Fitting a two-helix minibinder to a Methylovulum N-acetyltransferase

The surface covered by this binder ran from a greasy patch of proline, tryptophan and phenylalanine, past a cluster of charged side chains, to a region rich in histidines. It belonged to an N-acetyltransferase from Methylovulum, and the binder was a 63-residue miniprotein that laid two helices across it.

Target sequence: MQAITLRPETAADELLLRQIYAASRNEELASVPWTDAQKSAFLAMQFDLQRSHYRQHYPNADFLIVSQADKPIGRYYLHRGETDLLLIDIALLPPYRRQGIGSLLLYNLLAEAEEFNKPVQLHVEQFNPAQHLYLKLGFSVIEDKGVHRLMQWRPQASNP

Starting binder: MFSEEDIKELFKVLKLLLKYFSRYVHFLYMAGLSPEERKKEIKKDAKEMKEFLEAFIEQLEKR

Co-folded model of the target and the binder:
Amino acid sequence: MQAITLRPETAADELLLRQIYAASRNEELASVPWTDAQKSAFLAMQFDLQRSHYRQHYPNADFLIVSQADKPIGRYYLHRGETDLLLIDIALLPPYRRQGIGSLLLYNLLAEAEEFNKPVQLHVEQFNPAQHLYLKLGFSVIEDKGVHRLMQWRPQASNP
Amino acid sequence: MFSEEDIKELFKVLKLLLKYFSRYVHFLYMAGLSPEERKKEIKKDAKEMKEFLEAFIEQLEKR
């Protein structure tokens, strides 16, 4: 696997970020009886809402671009709080999924959490298959709102 | 005036809109917004979704 690196997103990444968002949503829109133009307009509106929300309410989060061999392939959004780490979002373009890249990012996150003795939290949709990976890594569901679940991982270093 | 197929198509659109609306409301609660801030953001998303729904209904009426 070629080197995976992280860098802050910039304004120059806007087209990439829109592509990452649309790729993660295209299957959801596949059966919707809209034209391609209508689907694109809907996704653009929803992307703008999400980005505005993240910037307004997580202004100090790390909004990172994931690159493989200097080629941007995804985004990785992490809020490093005083008492916990919040994984806001992790998304890769389709060709780069299921190659261990997501797992590598998560292992590094959990290693950081272990070092600083902080829990890691994330929100995941009820039927998102990523839950299997989170459970395998040691996350547990700590709140279930039906459509969404709050999952948490706790470091073992807090154990005497 | 709406055929059985038109109703099925409208249902698919409504299900998508509900899914995205629920996702956005969840984001607002995660951020810990005040009730007033949540109301403002919910109205913004609902207005946009209304426009998509109205446009689709107009398409069905022309068929």

All structures and effects described here came from computation, and none was measured in an experiment. Each mutant was built on the best design up to that point, called the baseline, and compared with it. Mutations were always in the binder.

The first mutant combined L16I, Y20V and F27L in the first helix. L16 had touched target E28, L29, V32, W34 and F42. Y20 had nestled among target R25, L29, F42 and Q46 and hydrogen-bonded to E28, while F27 had lain against target Q50 and H53. Predicted binding was greatly reduced, and no reliable model of the complex emerged. Losing two aromatic rings may have removed too much packing, though no single mutation could be blamed.

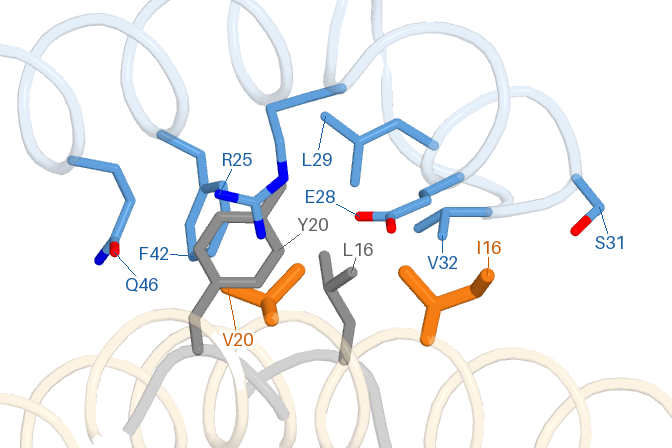
Y20V and L16I near target E28, L29 and F42, with old side chains in gray, new ones in orange and target residues in blue. Here and below, any dashes link polar atoms that lie close in one sampled model; the description keeps to bonds found in a majority of the models.

Next came L17A, Y20L and F52L. All three original residues had touched target F42, and F52, in the second helix, had also met target W34, A41 and M45. The set was predicted to be strongly deleterious. The binder could not be placed with confidence, plausibly because its hydrophobic cover over target F42 had been thinned.

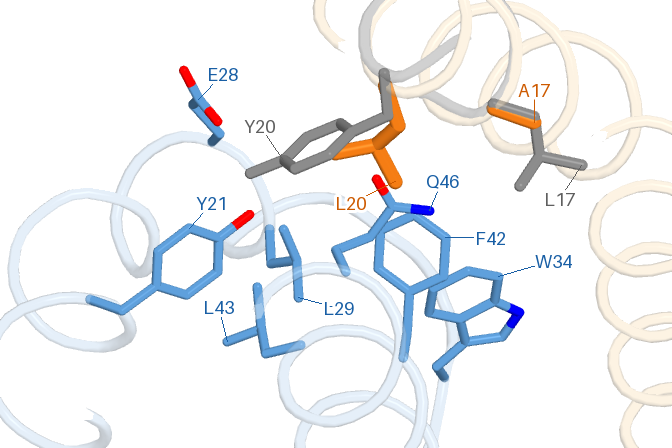
Y20L and L17A, overlaid on the baseline's pose, near target W34, F42 and Q46.

E5K, K12I and H26D were spread along the first helix. E5 had no lasting target contact, K12 had rested on target P33, and H26 on target H123 and H148. Predicted binding improved, and this became the baseline. I12 reached target V32 as well as P33, and D26 hydrogen-bonded to target H148. A nonpolar side chain suits that greasy loop and a carboxylate suits a histidine, so either could have helped.

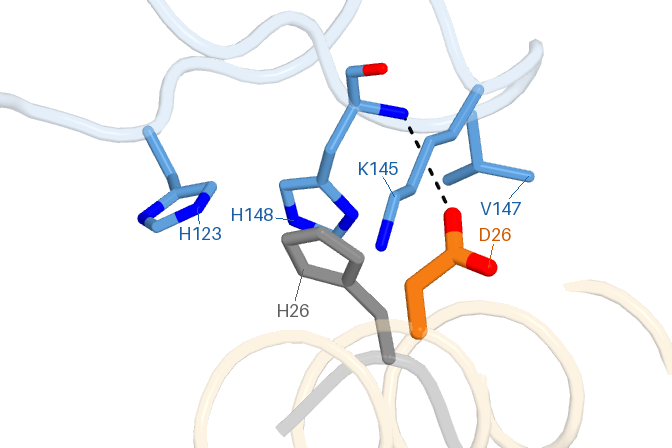
H26D beside target H123 and H148.

L16V, Y29E and M30Q followed. L16 had been touching target L29, V32, W34 and F42, Y29 had no regular partner, and M30 had leaned on target H123. The mutations were predicted to be beneficial and were carried forward. V16 kept only target V32 and W34, Q30 stayed on target H123, and E29 formed a salt bridge with target K145. The charge pair may have contributed, as may a closer fit around the smaller valine, since binder Y20 now reached target L43.

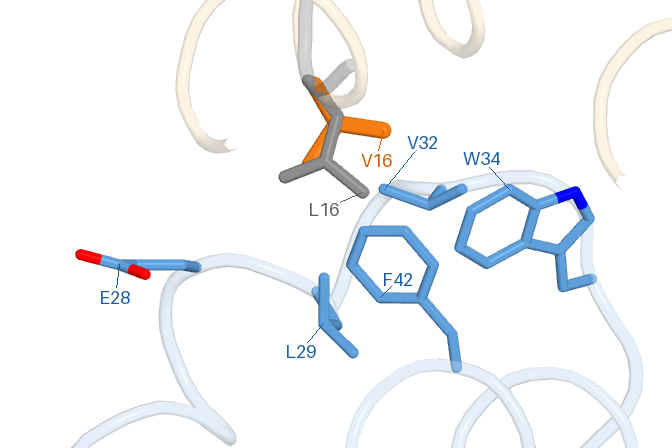
L16V near target L29, V32, W34 and F42.

Y20F was then combined with two reversions, D26H and Q30M. Y20 had hydrogen-bonded to target E28, while D26 and Q30 had touched target H148 and H123, respectively. Predicted binding was essentially unchanged, so the baseline stayed. F20 kept the tyrosine's packing without its hydrogen bond, suggesting that the ring mattered more than the hydroxyl. H26 and M30 resumed their original contacts.

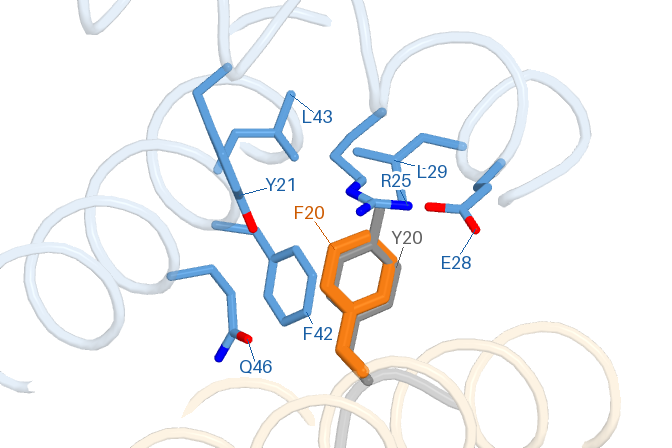
Y20F among target R25, E28, F42 and Q46.

Another mutant carried E9P, V13R and A31F. E9 had touched target P33, V13 had sat on target P33 and W34, and A31 had only grazed target H53, H57 and Y58. Predicted binding fell sharply, leaving no trustworthy pose. Proline could have disturbed the helix, arginine could have put charge against the greasy loop, or phenylalanine could have crowded its neighbors.

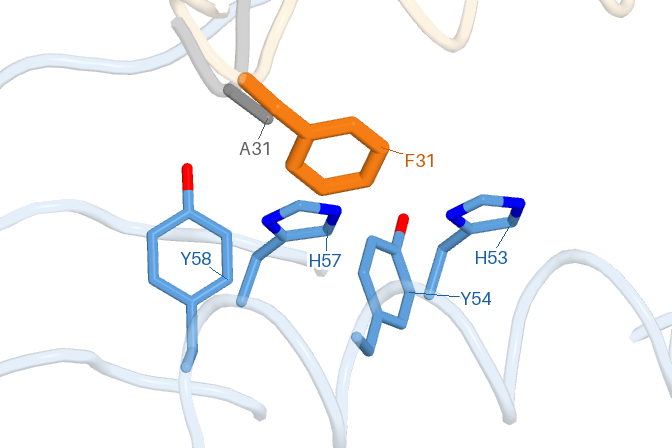
A31F near target H53, H57 and Y58.

V16F, E48V and M49T involved both helices. V16 had contacted target V32 and W34, E48 target M45, and M49 target F42. This combination was predicted to be highly deleterious. F16 spread onto target E28, L29 and F42, and V48 added target L49, but T49 lost its contact and binder Y20 traded its hydrogen bond to target E28 for others. The bulky F16 may have displaced that neighboring ring, so its wider reach need not have meant a better fit.

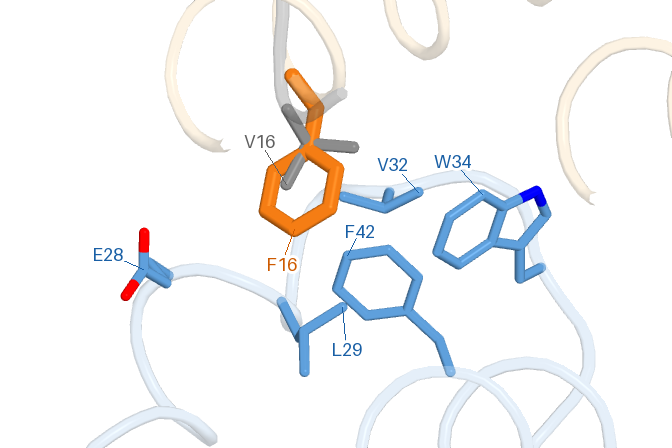
V16F beside target L29, V32, W34 and F42.

The next mutations were L28M, E29L and Q59R. Binder L28 had touched target H53, E29 had paired with target K145, and Q59 had hydrogen-bonded to target Q38. A large reduction in predicted binding resulted. M28 kept its contact, the leucine at 29 found no partner, and R59 switched to the backbone of target P33. Loss of the original polar pairings was a possible cause, though binder D26 also stopped packing against target H148.

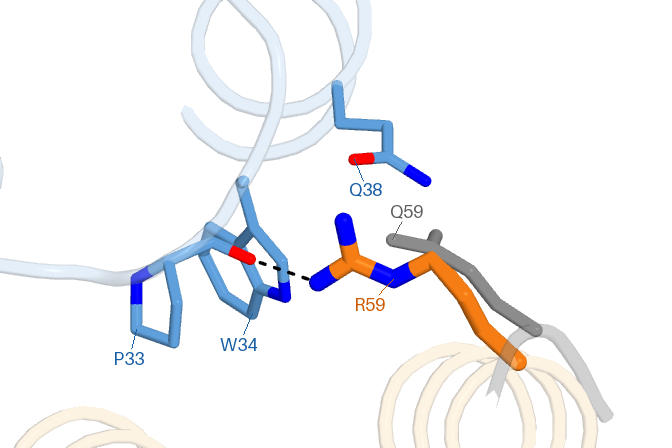
Q59R near target P33, W34 and Q38.

Y20R, E29Q and F56V altered the ring lodged between target R25 and F42, the partner of target K145, and a ring resting on target P33 and W34. Predicted binding was far lower, and the modelled placement was uncertain. A flexible, positive arginine was probably a poor substitute for a ring beside target R25, although the other mutations may have shared the cost.

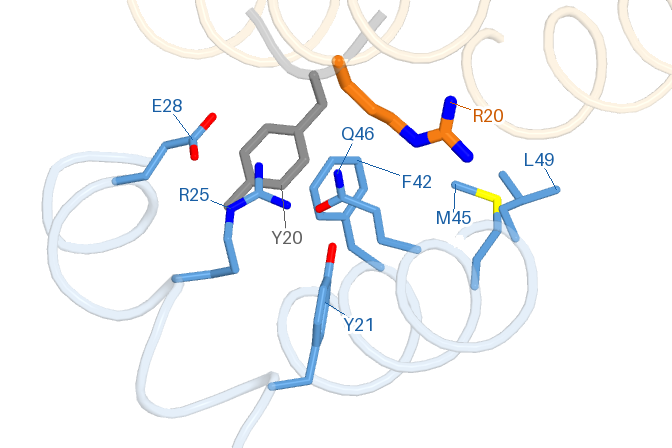
Y20R among target R25, E28, F42 and Q46.

Y20F was also tried with D45A and E48L. Y20 had hydrogen-bonded to target E28 and D45 to target Q46, while E48 had lain on target M45. The set was predicted to be neutral and was not kept. Both hydrogen bonds disappeared, and L48 covered target M45 and L49. Either those bonds were worth little or the added nonpolar contact offset their loss.

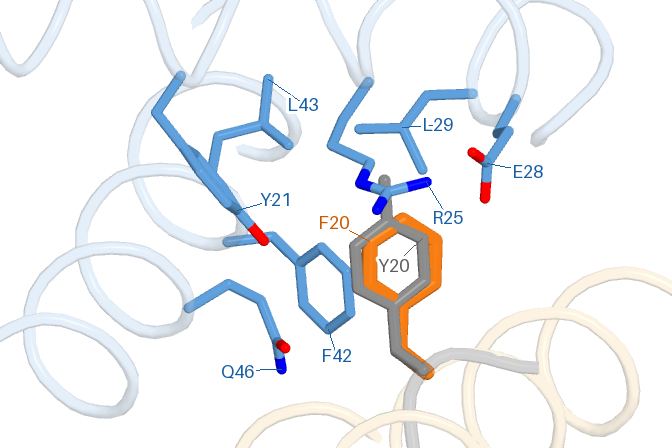
Y20F with target E28, L29, F42 and Q46.

R23K, E48D and F56W each preserved the side chain's chemical class. R23 had formed salt bridges with target E28 and E125 while lying against R25. E48 had touched target M45, and F56 target P33 and W34. Predicted binding was greatly reduced. K23 kept both salt bridges, D48 kept its contact, and W56 hydrogen-bonded to the backbone of target P33. Binder Y20 lost target L43 and binder M49 lost target F42, hinting at looser packing, but the contacts did not fully explain so large a drop.

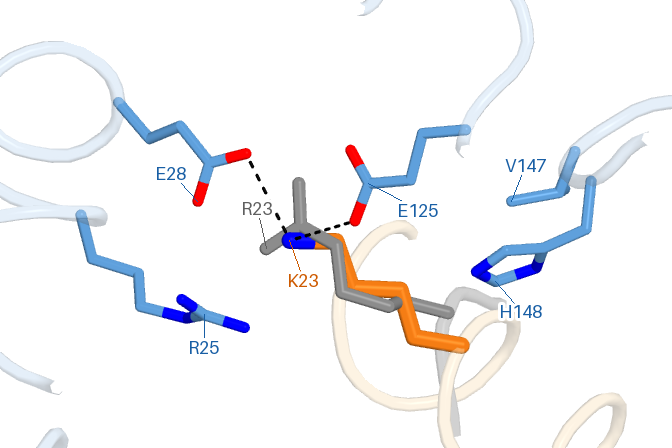
R23K near target R25, E28 and E125.

In the V13I, Y20V and F56Y mutant, V13 and F56 had both rested on target P33 and W34, and Y20 had filled the site around target L29, F42 and Q46. The effect was predicted to be severely deleterious, with no dependable structure for the complex. Every mutant lacking an aromatic ring at binder position 20 had ended this way, which pointed to that ring as an anchor, though it was never changed alone.

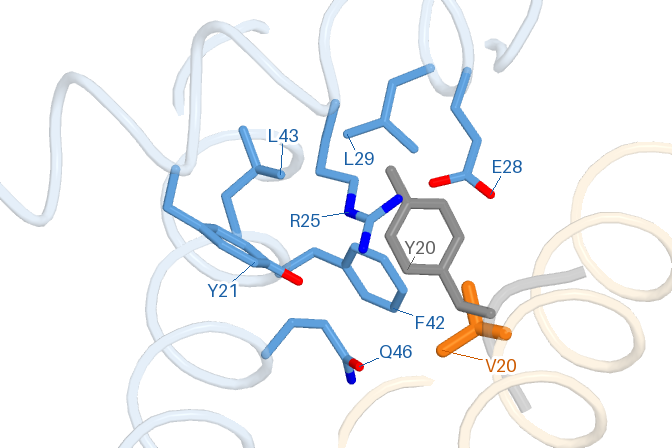
Y20V among target L29, F42, L43 and Q46.

Y20F, F27L and E41S came next. Y20 had hydrogen-bonded to target E28, F27 had touched target Q50, H53 and Y54, and E41 had just brushed target Q56. Predicted binding improved, making this the baseline. F20 preserved the ring's packing, L27 kept the same partners and added a backbone hydrogen bond with target H53, and S41 made no lasting contact. Because Y20F had appeared in two neutral mutants, the gain more likely came from F27L or E41S. The result also made F27L an unlikely cause of the first mutant's decline.

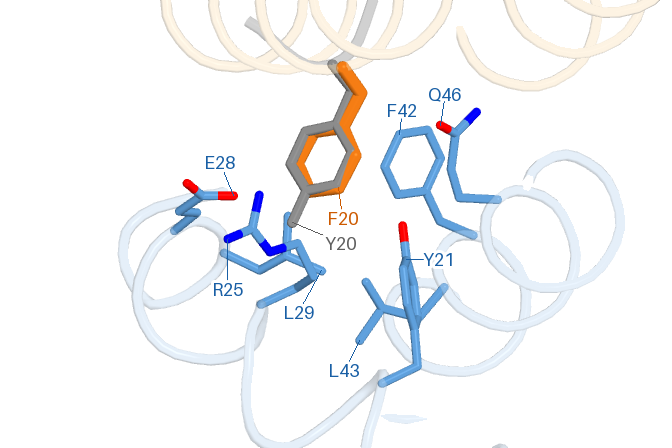
Y20F surrounded by target R25, L29, F42 and L43.

V25A, L33A and A55E were made on that design. Only L33, in the loop between the binder's helices, had a steady partner, target H57. Predicted binding was reduced. A33 scarcely reached that histidine, binder L27 lost target Q50, and binder D45 lost its hydrogen bond to target Q46. These scattered changes suggested that the helices had shifted.

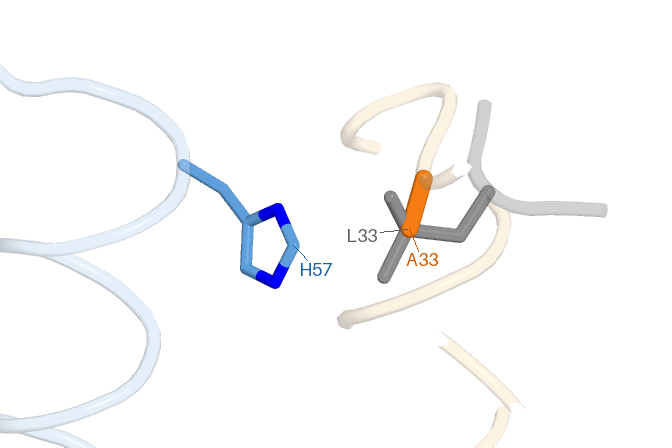
L33A beside target H57.

The following mutant had L17I, A31V and E48L. L17 had contacted target W34 and F42, A31 target H57, and E48 target M45. These were predicted to be neutral together, and the baseline held. I17 gave up target F42, V31 gained target Y58, and L48 stayed on target M45, so gains and losses may have cancelled.

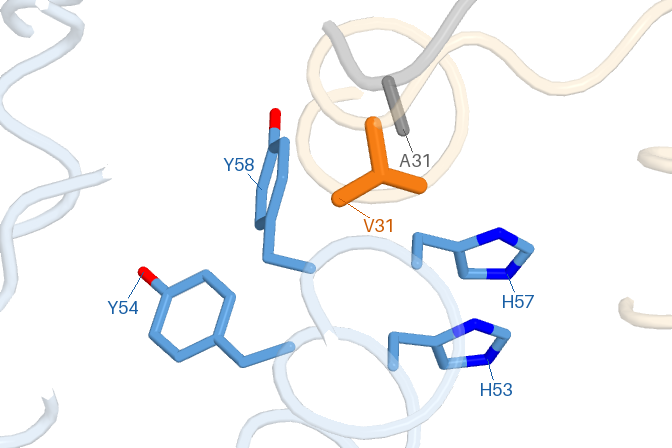
A31V next to target H57 and Y58.

L17I and A31V were then joined by L33A, changing the leucine on target W34 and F42 and both residues on target H57. Predicted binding remained about the same, and the mutations were not adopted. I17 and A33 made only glancing contacts, but V31 touched target H57 and Y58 and made a backbone hydrogen bond with the histidine. Valine may have compensated for the shortened loop side chain.

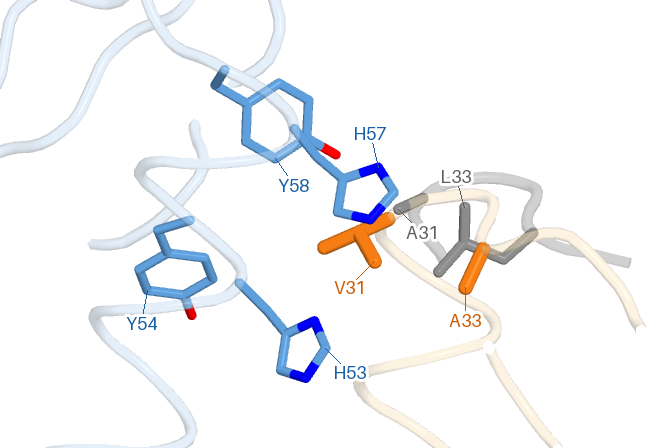
A31V and L33A near target H53, H57 and Y58.

L33A was also combined with E48L and E51G. L33 had touched target H57 and E48 target M45, while E51 had no consistent contact. The trio was predicted to be deleterious. L48 added target L49, but A33 hardly met target H57, and binder V16 and L17 both lost target W34. Since E48L had occurred in neutral mutants, the likelier causes were a helix-weakening glycine or the loss of L33 without V31 to compensate.

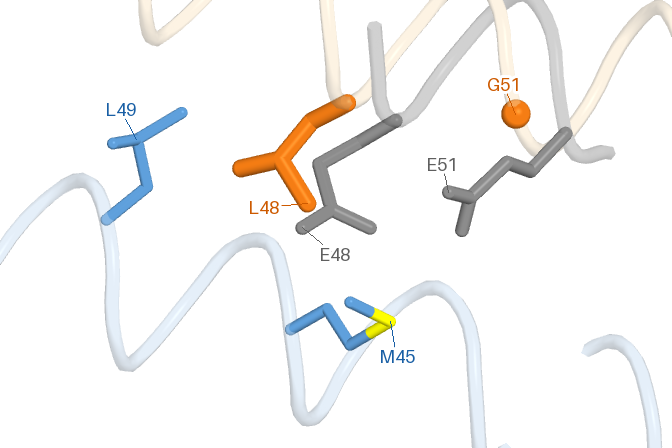
E48L and E51G with target M45 and L49.

The best design overall was the baseline established by Y20F, F27L and E41S, which also carried E5K, K12I, L16V, H26D, Y29E and M30Q. Its predicted binding was greatly improved over the start, and its interface was modelled with confidence.

Final binder: MFSEKDIKELFIVLKVLLKFFSRYVDLLEQAGLSPEERKKSIKKDAKEMKEFLEAFIEQLEKR

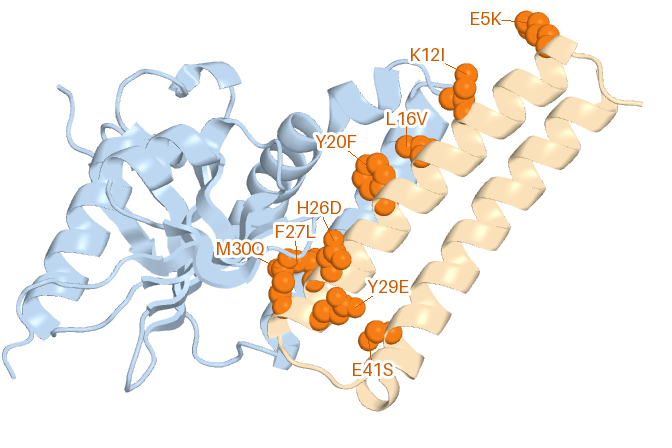
The whole final complex, with the target in pale blue, the binder in pale orange and side chains that differ from the start as orange spheres.

Because mutations always came in groups, the preferences of single positions remained inferences. Most clearly, the predictions favored phenylalanine or tyrosine at binder position 20, against target R25, E28, L29, F42, L43 and Q46. Over the patch formed by target V32, P33, W34 and F42, they favored aliphatic side chains at binder positions 12, 13, 16 and 17, backed by M49, F52 and F56.

In the polar region, the favored design paired binder K19 with target E28, R23 with target E28 and E125, D26 with target H148, and Q59 with target Q38. Glutamate at binder position 29 also seemed useful, although its salt bridge to target K145 was not a steady feature of the final model. Leucines at binder positions 27 and 33 suited target H53 and H57. The predictions disfavored combinations that removed the ring at 20, put a bulky ring at 16, replaced F52 or F56, placed a charge at 13, or introduced proline or glycine into the helices.